Student: What is the target, and where does the antibody sit?

Tutor: It is a carboxymuconolactone decarboxylase family protein, or possibly one domain of it. The site is a largely hydrophobic helical surface beside an acidic stretch. Every structure and outcome here is a computed prediction, with no assay behind it.

Student: The target sequence is: MDHIEQLRRLAIHSQDIDSDLVPASAAQESAPRDDLIARFAALIAVGGTDASFGAIVDEAVRAQVSAAELVRIVMITAPTVGVPRVVAAAQRLIVALGLDEDQAGPVDRFPSA

The starting antibody Fv is: VH: QVQLVQSGAEVKKPGSSVKVSCKASGGSINRFAVSWVRQAPGQGLEWMGWIKASRGITNYAQKFQGRVIITADESSNTAYMELNSLKSEDTAVYYCAKIRALRDPDNPDIIILALDIWGQGTMVTVSS VL: DIVLTQTPLSLPVSLGDQASISCRSSQSLLLFEGLTFFHWYLQKPGQSPKLLIYKISNRFSGVPDRFSGSGSGTDFTLKISRVEAEDLGVYFCSQVFFMFDATFGAGTKLELK

Computed backbone of the complex, before any changes:
Amino acid sequence: MDHIEQLRRLAIHSQDIDSDLVPASAAQESAPRDDLIARFAALIAVGGTDASFGAIVDEAVRAQVSAAELVRIVMITAPTVGVPRVVAAAQRLIVALGLDEDQAGPVDRFPSA
Amino acid sequence: QVQLVQSGAEVKKPGSSVKVSCKASGGSINRFAVSWVRQAPGQGLEWMGWIKASRGITNYAQKFQGRVIITADESSNTAYMELNSLKSEDTAVYYCAKIRALRDPDNPDIIILALDIWGQGTMVTVSS
Amino acid sequence: DIVLTQTPLSLPVSLGDQASISCRSSQSLLLFEGLTFFHWYLQKPGQSPKLLIYKISNRFSGVPDRFSGSGSGTDFTLKISRVEAEDLGVYFCSQVFFMFDATFGAGTKLELK
């Protein structure tokens, strides 16, 4: 099925796009590097959630995409999405990479003072 | 409290490699990232890279990309830094350090990363 | 690439003196919303470095209130209101970009006259 016909079918059923558009083939296969980059750039632009950034990092690990490469993608989106989105994305990436774990644990959050 | 204990001093010839170990105690290496920083004699500190072992993710400083390999062994609770193609200017004390996540007191949603616990350092001397 | 320049490189003091250490960045460290990830570390003689102050002015756990940090943009200052013997050592300023890139100053040695 060519991509124009796929797009036409999506346009007809647009209200179900988010739940039905993630095709089983994309979810079952490791997304090609280009598809991962496109989805990550879109998440940076819309703001995303910790869960959605976490899913991108999980895909990056499986595809052997480095943390430095994810940072590069954040930085190259800056002219398009603006600095506030880039800074927010960097913070979500910290969480998705697990770099916050040595504070977010129960010991760090509950009174040690 | 987490403690980081590093392997002993090493003397290496130019062109060889060194692998420094960093064993954690008092906490699992799966619960934090380990950063590597070196200090040449009489000079400041130079960041080399980090590993988040539980996520299988590394990040290397540009200067060391292609020469440094940072790994971890979860079963021994130990991180490793391997530096290849050694030169005399690689003579330094090599430190591992734990990445600590702190919160901004003015905006608690902001995550601030710093190095709170450091190993004792490993002197690596590169000489002919 | 960011360069941090510390002055002075050596600061001779008498116990009880006030001490002031400067760190200047080659580029502004001010991110959107006033974010600046700038830290001070202390390396006492024969020891590894320890975190002293994080995000310009916040004292890390156990750091006495005689230590204060200030600054913005390119210019940062660490002050010790009354120097004590345990304060001697080398002070390093540091900047991080969300831990994806980090640099340190060359250090300032606080030593007895």
């Amino acid at each position: 099925m060519d991509h124009i016909e796929q797009l036409r079918r999506l346009a007809i059923h647009s209200q179900d796009i988010d739940s039905d558009l993630v095709p089983a083939s994309a979810a079952q296969e490791s997304a090609p590097r280009d598809d991962l980059i496109a989805r990550f750039a879109a998440l940076i632009a819309v703001g995303g959630t910790d869960a959605s950034f976490g899913a991108i990092v999980d895909e990056a690990v499986r595809a052997q995409v480095s943390a430095a490469e994810l940072v590069r993608i954040v930085m190259i989106t800056a002219p398009t999405v603006g600095v506030p989105r880039v800074v927010a994305a960097a913070q979500r990436l910290i969480v998705a990479l697990g770099l916050d774990e040595d504070q977010a644990g129960p010991v760090d959050r509950f009174p040690s003072a | 409290q987490v403690q980081l204990v590093q392997s002993g001093a090493e003397v290496k010839k130019p062109g060889s490699s060194v692998k420094v170990s960093c064993k954690a105690s008092g906490g699992s290496i799966n619960r934090f990232a380990v950063s590597w920083v070196r200090q040449a004699p009489g000079q400041g500190l130079e960041w080399m890279g980090w590993i988040k072992a539980s996520r299988g993710i590394t990040n290397y400083a540009q200067k060391f990309q292609g020469r440094v390999i940072i790994t971890a062994d979860e079963s021994s609770n130990t991180a490793y830094m391997e530096l290849n193609s050694l030169k005399s200017e690689d003579t330094a004390v090599y430190y591992c350090a734990k990445i600590r996540a702190l919160r901004d007191p003015d905006n608690p949603d902001i995550i601030i990363l710093a190095l709170d616990i450091w190993g004792q350092g490993t002197m690596v001397t590169v000489s002919s | 690439d960011i360069v941090l320049t510390q002055t002075p490189l050596s600061l001779p003091v008498s116990l009880g003196d006030q001490a002031s250490i400067s760190c200047r960045s080659s580029q502004s460290l001010l991110l959107f919303e006033g974010l600046t990830f700038f830290h001070w570390y202390l390396q006492k003689p024969g020891q590894s470095p320890k975190l002293l102050i994080y995000k310009i002015s916040n004292r890390f756990s156990g750091v006495p209130d005689r230590f204060s940090g200030s600054g913005s943009g390119t210019d940062f200052t660490l002050k010790i209101s009354r120097v004590e013997a345990e304060d001697l050592g080398v002070y390093f300023c540091s900047q991080v970009f969300f831990m994806f890139d980090a640099t340190f100053g060359a250090g300032t040695k606080l030593e007895l006259k």

How are residues labelled?

Tutor: Numbering runs sequentially along each chain. Antibody residues carry HC or LC, for heavy or light chain, and the rest are the target's. Each design is compared with its parent, the best so far.

Student: What does HC Arg55Gly/HC Ile57Glu/LC Phe100Leu do?

Tutor: It is predicted to be harmful. In CDR-H2, HC Arg55's hydrogen bond to the Ala96 backbone disappears, and HC Glu57 keeps Ala67 and Leu97 but loses Val61. In CDR-L3, LC Leu100 gives up the phenylalanine's contacts with Val71, Leu93, Ile94 and Leu97. A carboxylate probably suits these greasy surroundings poorly, but the mutations share the blame.

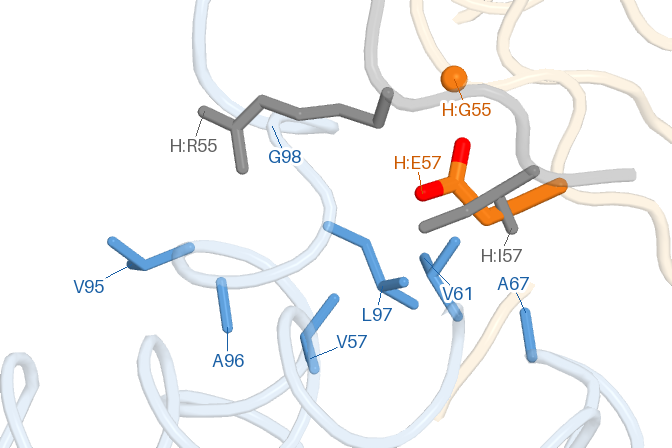
HC Ile57Glu and HC Arg55Gly near Val61, Ala67 and Ala96, with old side chains gray, new ones orange and target residues blue. The close-ups each come from a single predicted structure, whose polar contacts are dashed; the text follows the consensus of the predictions, so the two can differ.

Student: And HC Asn30Ile/HC Trp50Leu/HC Arg103Asp?

Tutor: The prediction is that it is harmful. HC Trp50 lies against Leu99, which the smaller leucine fails to hold. HC Asp103, in CDR-H3, loses arginine's hydrogen bond to Gln103 and brings negative charge toward an acidic region. HC Asn30 only grazes Glu101, so it has little to lose.

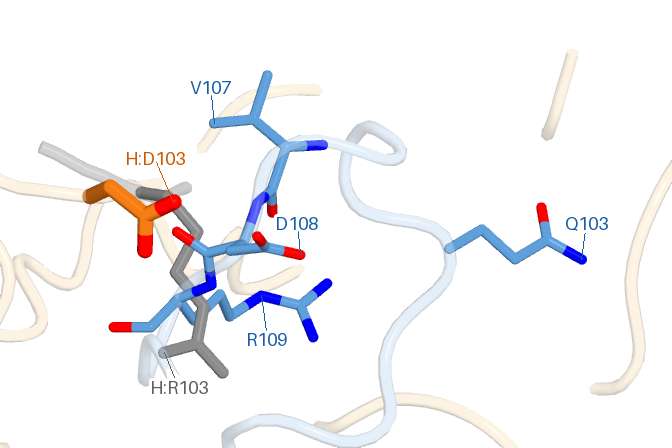
HC Arg103Asp with Gln103, Val107 and Arg109.

Student: What about HC Arg100Lys/HC Asp109Asn/HC Ile110Tyr?

Tutor: These CDR-H3 mutations are predicted to be harmless, with no real gain. HC Lys100 adds a salt bridge to Asp102, HC Tyr110 reaches Val87 and Gln91, and HC Asn109 stays peripheral. Lost contacts at LC Phe98 and LC Phe100 may offset the additions.

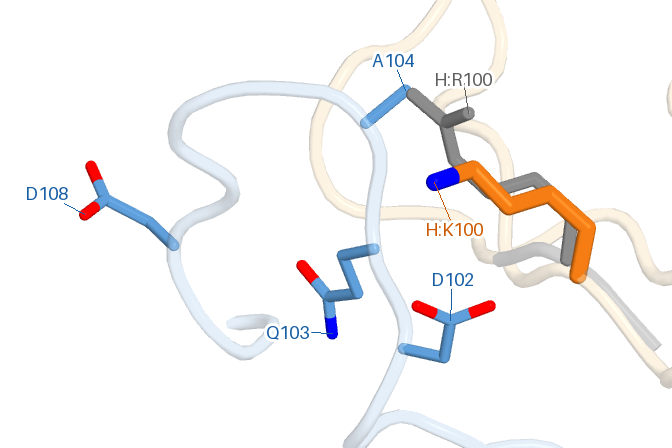
HC Arg100Lys beside Asp102 and Ala104.

Student: How does HC Ala101Thr/HC Arg103Tyr fare?

Tutor: This pair is predicted to be harmful. HC Thr101 gains a hydrogen bond to the Leu99 backbone, but both positions let go of Gln103. The antibody also moves, loosening its contact with Asp102, which may outweigh the new bond.

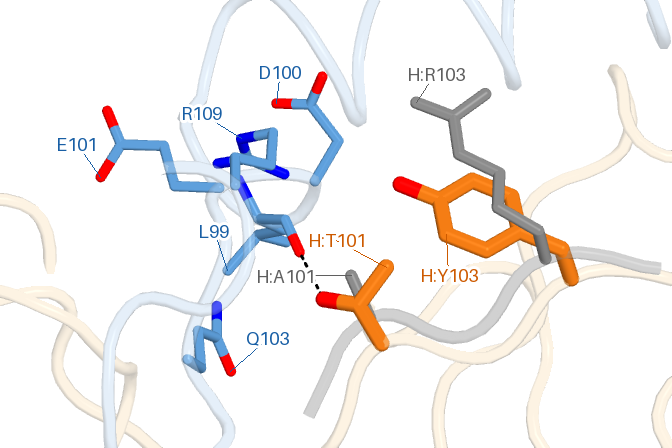
HC Ala101Thr and HC Arg103Tyr near Leu99, Asp100 and Gln103.

Student: And HC Thr58Ile/HC Arg100Phe?

Tutor: It is predicted to be harmless and leaves things about level. HC position 58 just brushes Ala67 either way. HC Phe100 keeps arginine's contact with Asp102 and adds Ala104, suggesting that positive charge is dispensable there.

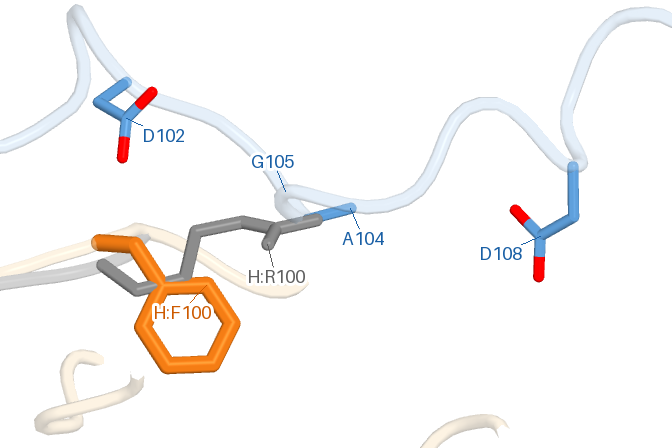
HC Arg100Phe beside Asp102 and Ala104.

Student: What comes of HC Phe32Ala/LC Phe98Gln?

Tutor: That is predicted to be very harmful. HC Ala32, in CDR-H1, loses the ring's contact with Asp102. LC Phe98 rests on Ala90, Gln91 and Ile94, whereas glutamine ends up against Met75 as the antibody repositions. Both rings may help seat it, though their roles are not separated.

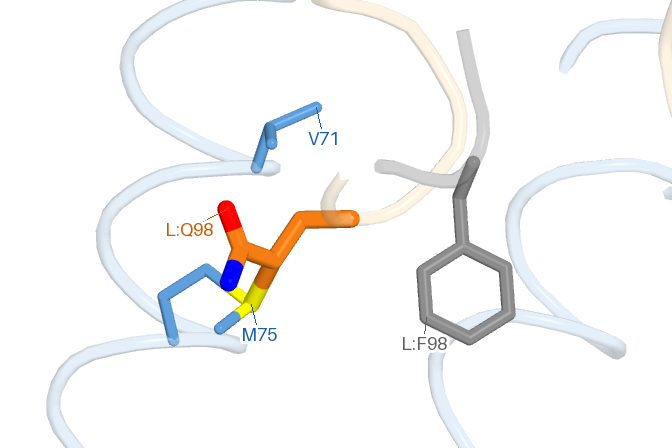
LC Phe98Gln near Val71 and Met75, with the old binder overlaid on the new pose.

Student: What about HC Ile57Phe/LC Gly34Ala?

Tutor: This design is predicted to be helpful and becomes the parent. HC Phe57 keeps Val61, Ala67 and Leu97 and adds Val57 and Leu70, so the larger ring seems to fill that hydrophobic patch better. In CDR-L1, LC Ala34 touches Val87 where glycine has no lasting contact. The antibody resettles, and either mutation could be responsible.

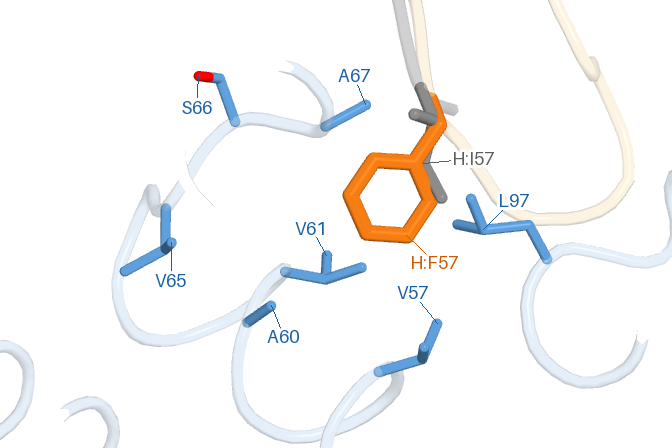
HC Ile57Phe among Val57, Val61, Ala67 and Leu97.

Student: And HC Trp50Tyr/HC Ile111Phe/HC Ile117Val?

Tutor: These are predicted to be harmless, but no improvement. HC Tyr50 still covers Leu99. HC Phe111 retains the backbone hydrogen bond to Gln91, which needs no particular side chain, and spreads from Ile94 to Val95, Asp100 and Gln103. HC position 117 stays off the interface.

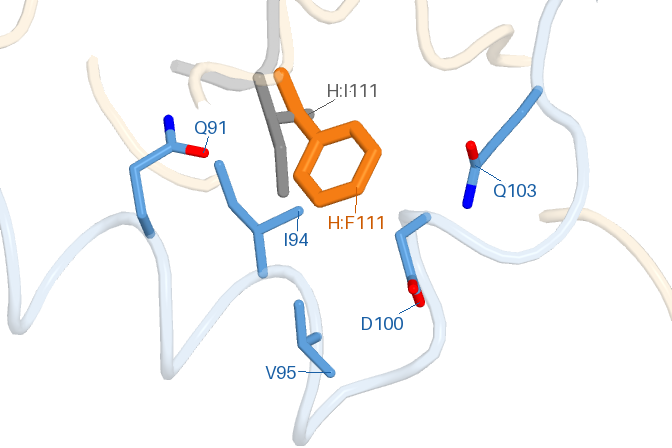
HC Ile111Phe with Gln91, Ile94 and Val95.

Student: How about HC Ala33Val/HC Arg55Leu/HC Arg100Leu?

Tutor: Little changes, so the set is predicted to be harmless. HC Val33 meets Leu99 more fully. HC Leu55 keeps Leu97 but forfeits a salt bridge to Asp58 and the bond to Ala96. HC Leu100 stays against Gln103 and Ala104 without arginine's hydrogen bond. Gains and losses may cancel.

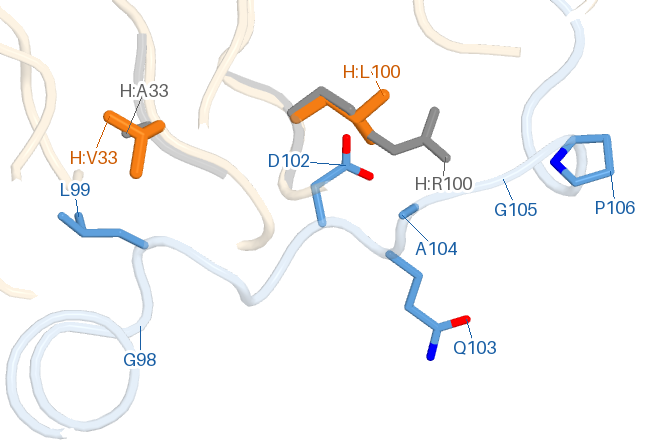
HC Arg100Leu and HC Ala33Val near Leu99, Gln103 and Ala104.

Student: What does HC Arg55Leu/HC Leu102Ile/LC Phe100Gly do?

Tutor: It is predicted to be helpful, and all three mutations pass into the new parent. HC Leu55 trades arginine's polar bonds for nonpolar contact with Val57, while keeping Leu97. The other two positions make no lasting contact before or after, since LC Phe100 has already disengaged in the parent. The antibody shifts, and HC Arg31 gains a salt bridge and a backbone hydrogen bond with Glu101.

Student: So is HC Leu55 the reason?

Tutor: That is unclear, because it also appears in the previous design, which stays level. Removing the LC Phe100 ring might allow a better fit, but the contacts do not settle it.

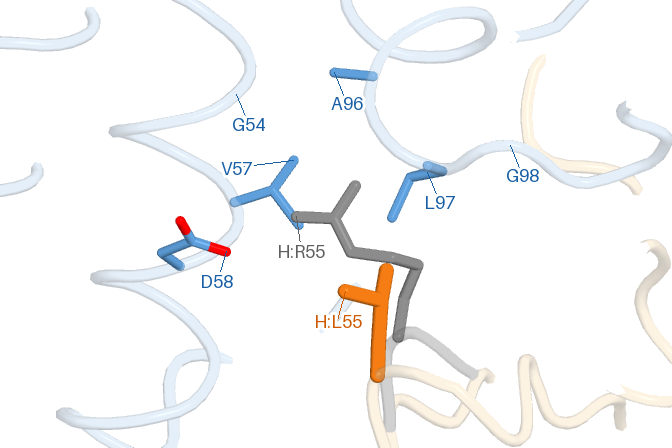
HC Arg55Leu near Val57, Asp58 and Leu97.

Student: And HC Arg31Lys/HC Ile111Leu/LC Leu35Met?

Tutor: The combination is predicted to be harmless, roughly matching the parent. HC Lys31 loses the salt bridges to Glu101 and Asp102, but HC Lys98 picks up Asp102, perhaps compensating. HC Leu111 keeps Gln91 and Ile94 while losing Ala104. LC Met35 holds Val86 and Val87 and adds Ala90.

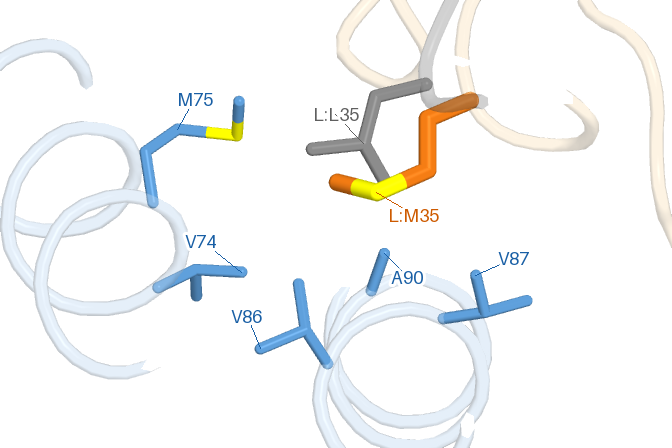
LC Leu35Met beside Val86, Val87 and Ala90.

Student: What about LC Leu31Tyr/LC Leu35Ser?

Tutor: This CDR-L1 pair is predicted to be strongly harmful. LC Tyr31 keeps Ala78 and Val83 but exchanges Met75 for Pro79. Small, polar LC Ser35 loses leucine's hold on Val86 and Val87, probably leaving them poorly covered. Across the interface, HC Arg31 also releases Glu101.

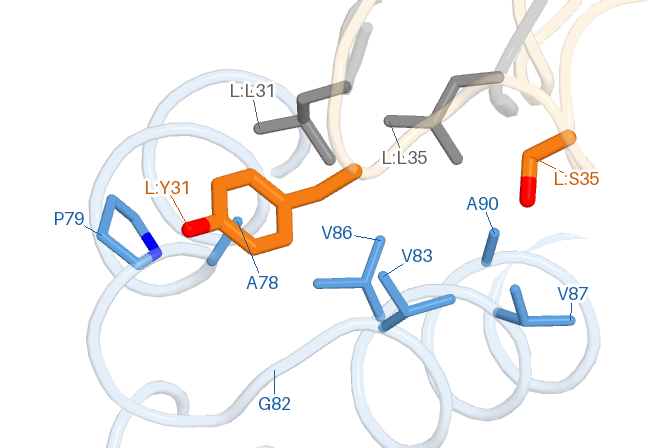
LC Leu31Tyr and LC Leu35Ser with Ala78, Val83, Val86 and Val87.

Student: And HC Arg103Ala/LC Phe32Asn/LC Leu35Val?

Tutor: It is predicted to be harmful by a wide margin. HC Ala103 and LC Asn32 lose only glancing contacts, around Gln103 and Met75 respectively. LC Val35 keeps Val87 but loses Val86, and HC Arg31 again leaves Glu101. Taken with serine and methionine, this hints that LC position 35 needs a long nonpolar side chain.

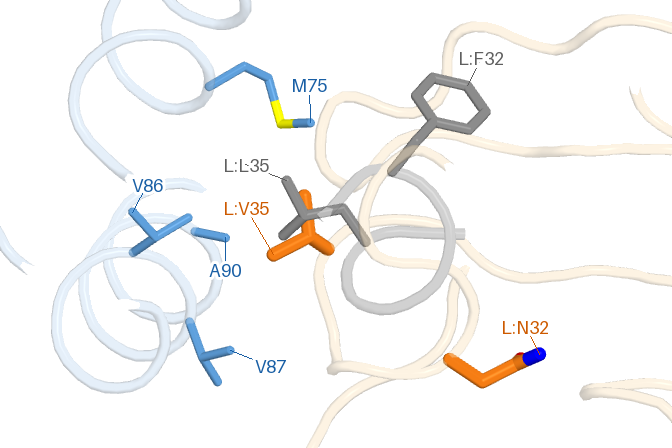
LC Leu35Val and LC Phe32Asn near Met75, Val86 and Val87.

Student: How does HC Phe32Lys/HC Asp109Arg/LC Phe98Ile fare?

Tutor: A large loss is expected: the set is predicted to be very harmful. Both HC positions only skim the target before and after. LC Phe98 spans Val71, Val74, Ala90 and Ile94, while isoleucine retains just Ala90, and HC Arg31 loses its Glu101 backbone bond and Asp102 salt bridge. The missing LC ring is a plausible cause, but both designs that replace it also replace HC Phe32.

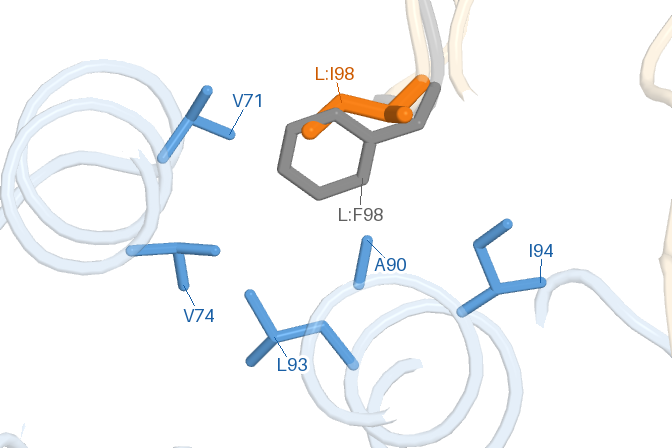
LC Phe98Ile among Val71, Val74, Ala90 and Ile94.

Student: Which design is best overall?

Tutor: The one carrying HC Arg55Leu/HC Ile57Phe/HC Leu102Ile/LC Gly34Ala/LC Phe100Gly. It is predicted to be far better than the start, with a confidently modelled interface.

Its sequence is: VH: QVQLVQSGAEVKKPGSSVKVSCKASGGSINRFAVSWVRQAPGQGLEWMGWIKASLGFTNYAQKFQGRVIITADESSNTAYMELNSLKSEDTAVYYCAKIRAIRDPDNPDIIILALDIWGQGTMVTVSS VL: DIVLTQTPLSLPVSLGDQASISCRSSQSLLLFEALTFFHWYLQKPGQSPKLLIYKISNRFSGVPDRFSGSGSGTDFTLKISRVEAEDLGVYFCSQVFFMGDATFGAGTKLELK

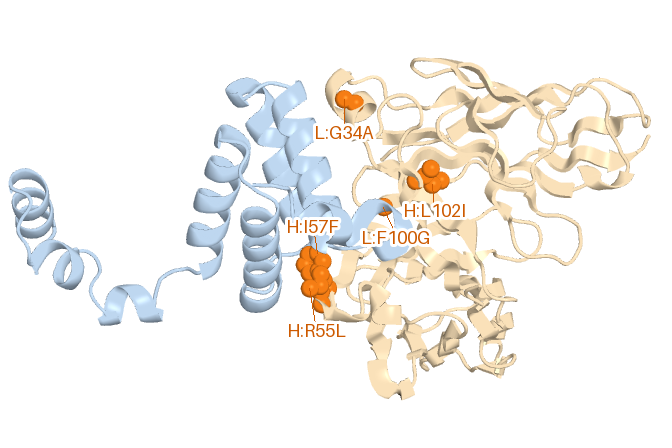
The whole final complex, with the target pale blue, the binder pale orange and side chains that differ from the start as orange spheres.

Student: What does this target want from a binder?

Tutor: The predictions favor nonpolar cover for its helices: phenylalanine at HC 57 against Val61, Ala67, Leu70 and Leu97, phenylalanine at LC 98 between Val71 and Ile94, leucine at LC 31 by Met75, and leucine or methionine at LC 35 over Val86 and Val87. An aromatic ring at HC 50 suits Leu99.

At the acidic stretch, they favor basic partners such as HC Arg31, HC Lys52 and HC Lys98, with backbone hydrogen bonds to the loop leading into it. HC 100 tolerates varied side chains, and HC 111 accepts several hydrophobic ones.

Since the mutations come in groups, the warnings are inferences: avoid acid at HC 57, shortening LC 35, and removing HC Arg103 or the rings at HC 32 and LC 98.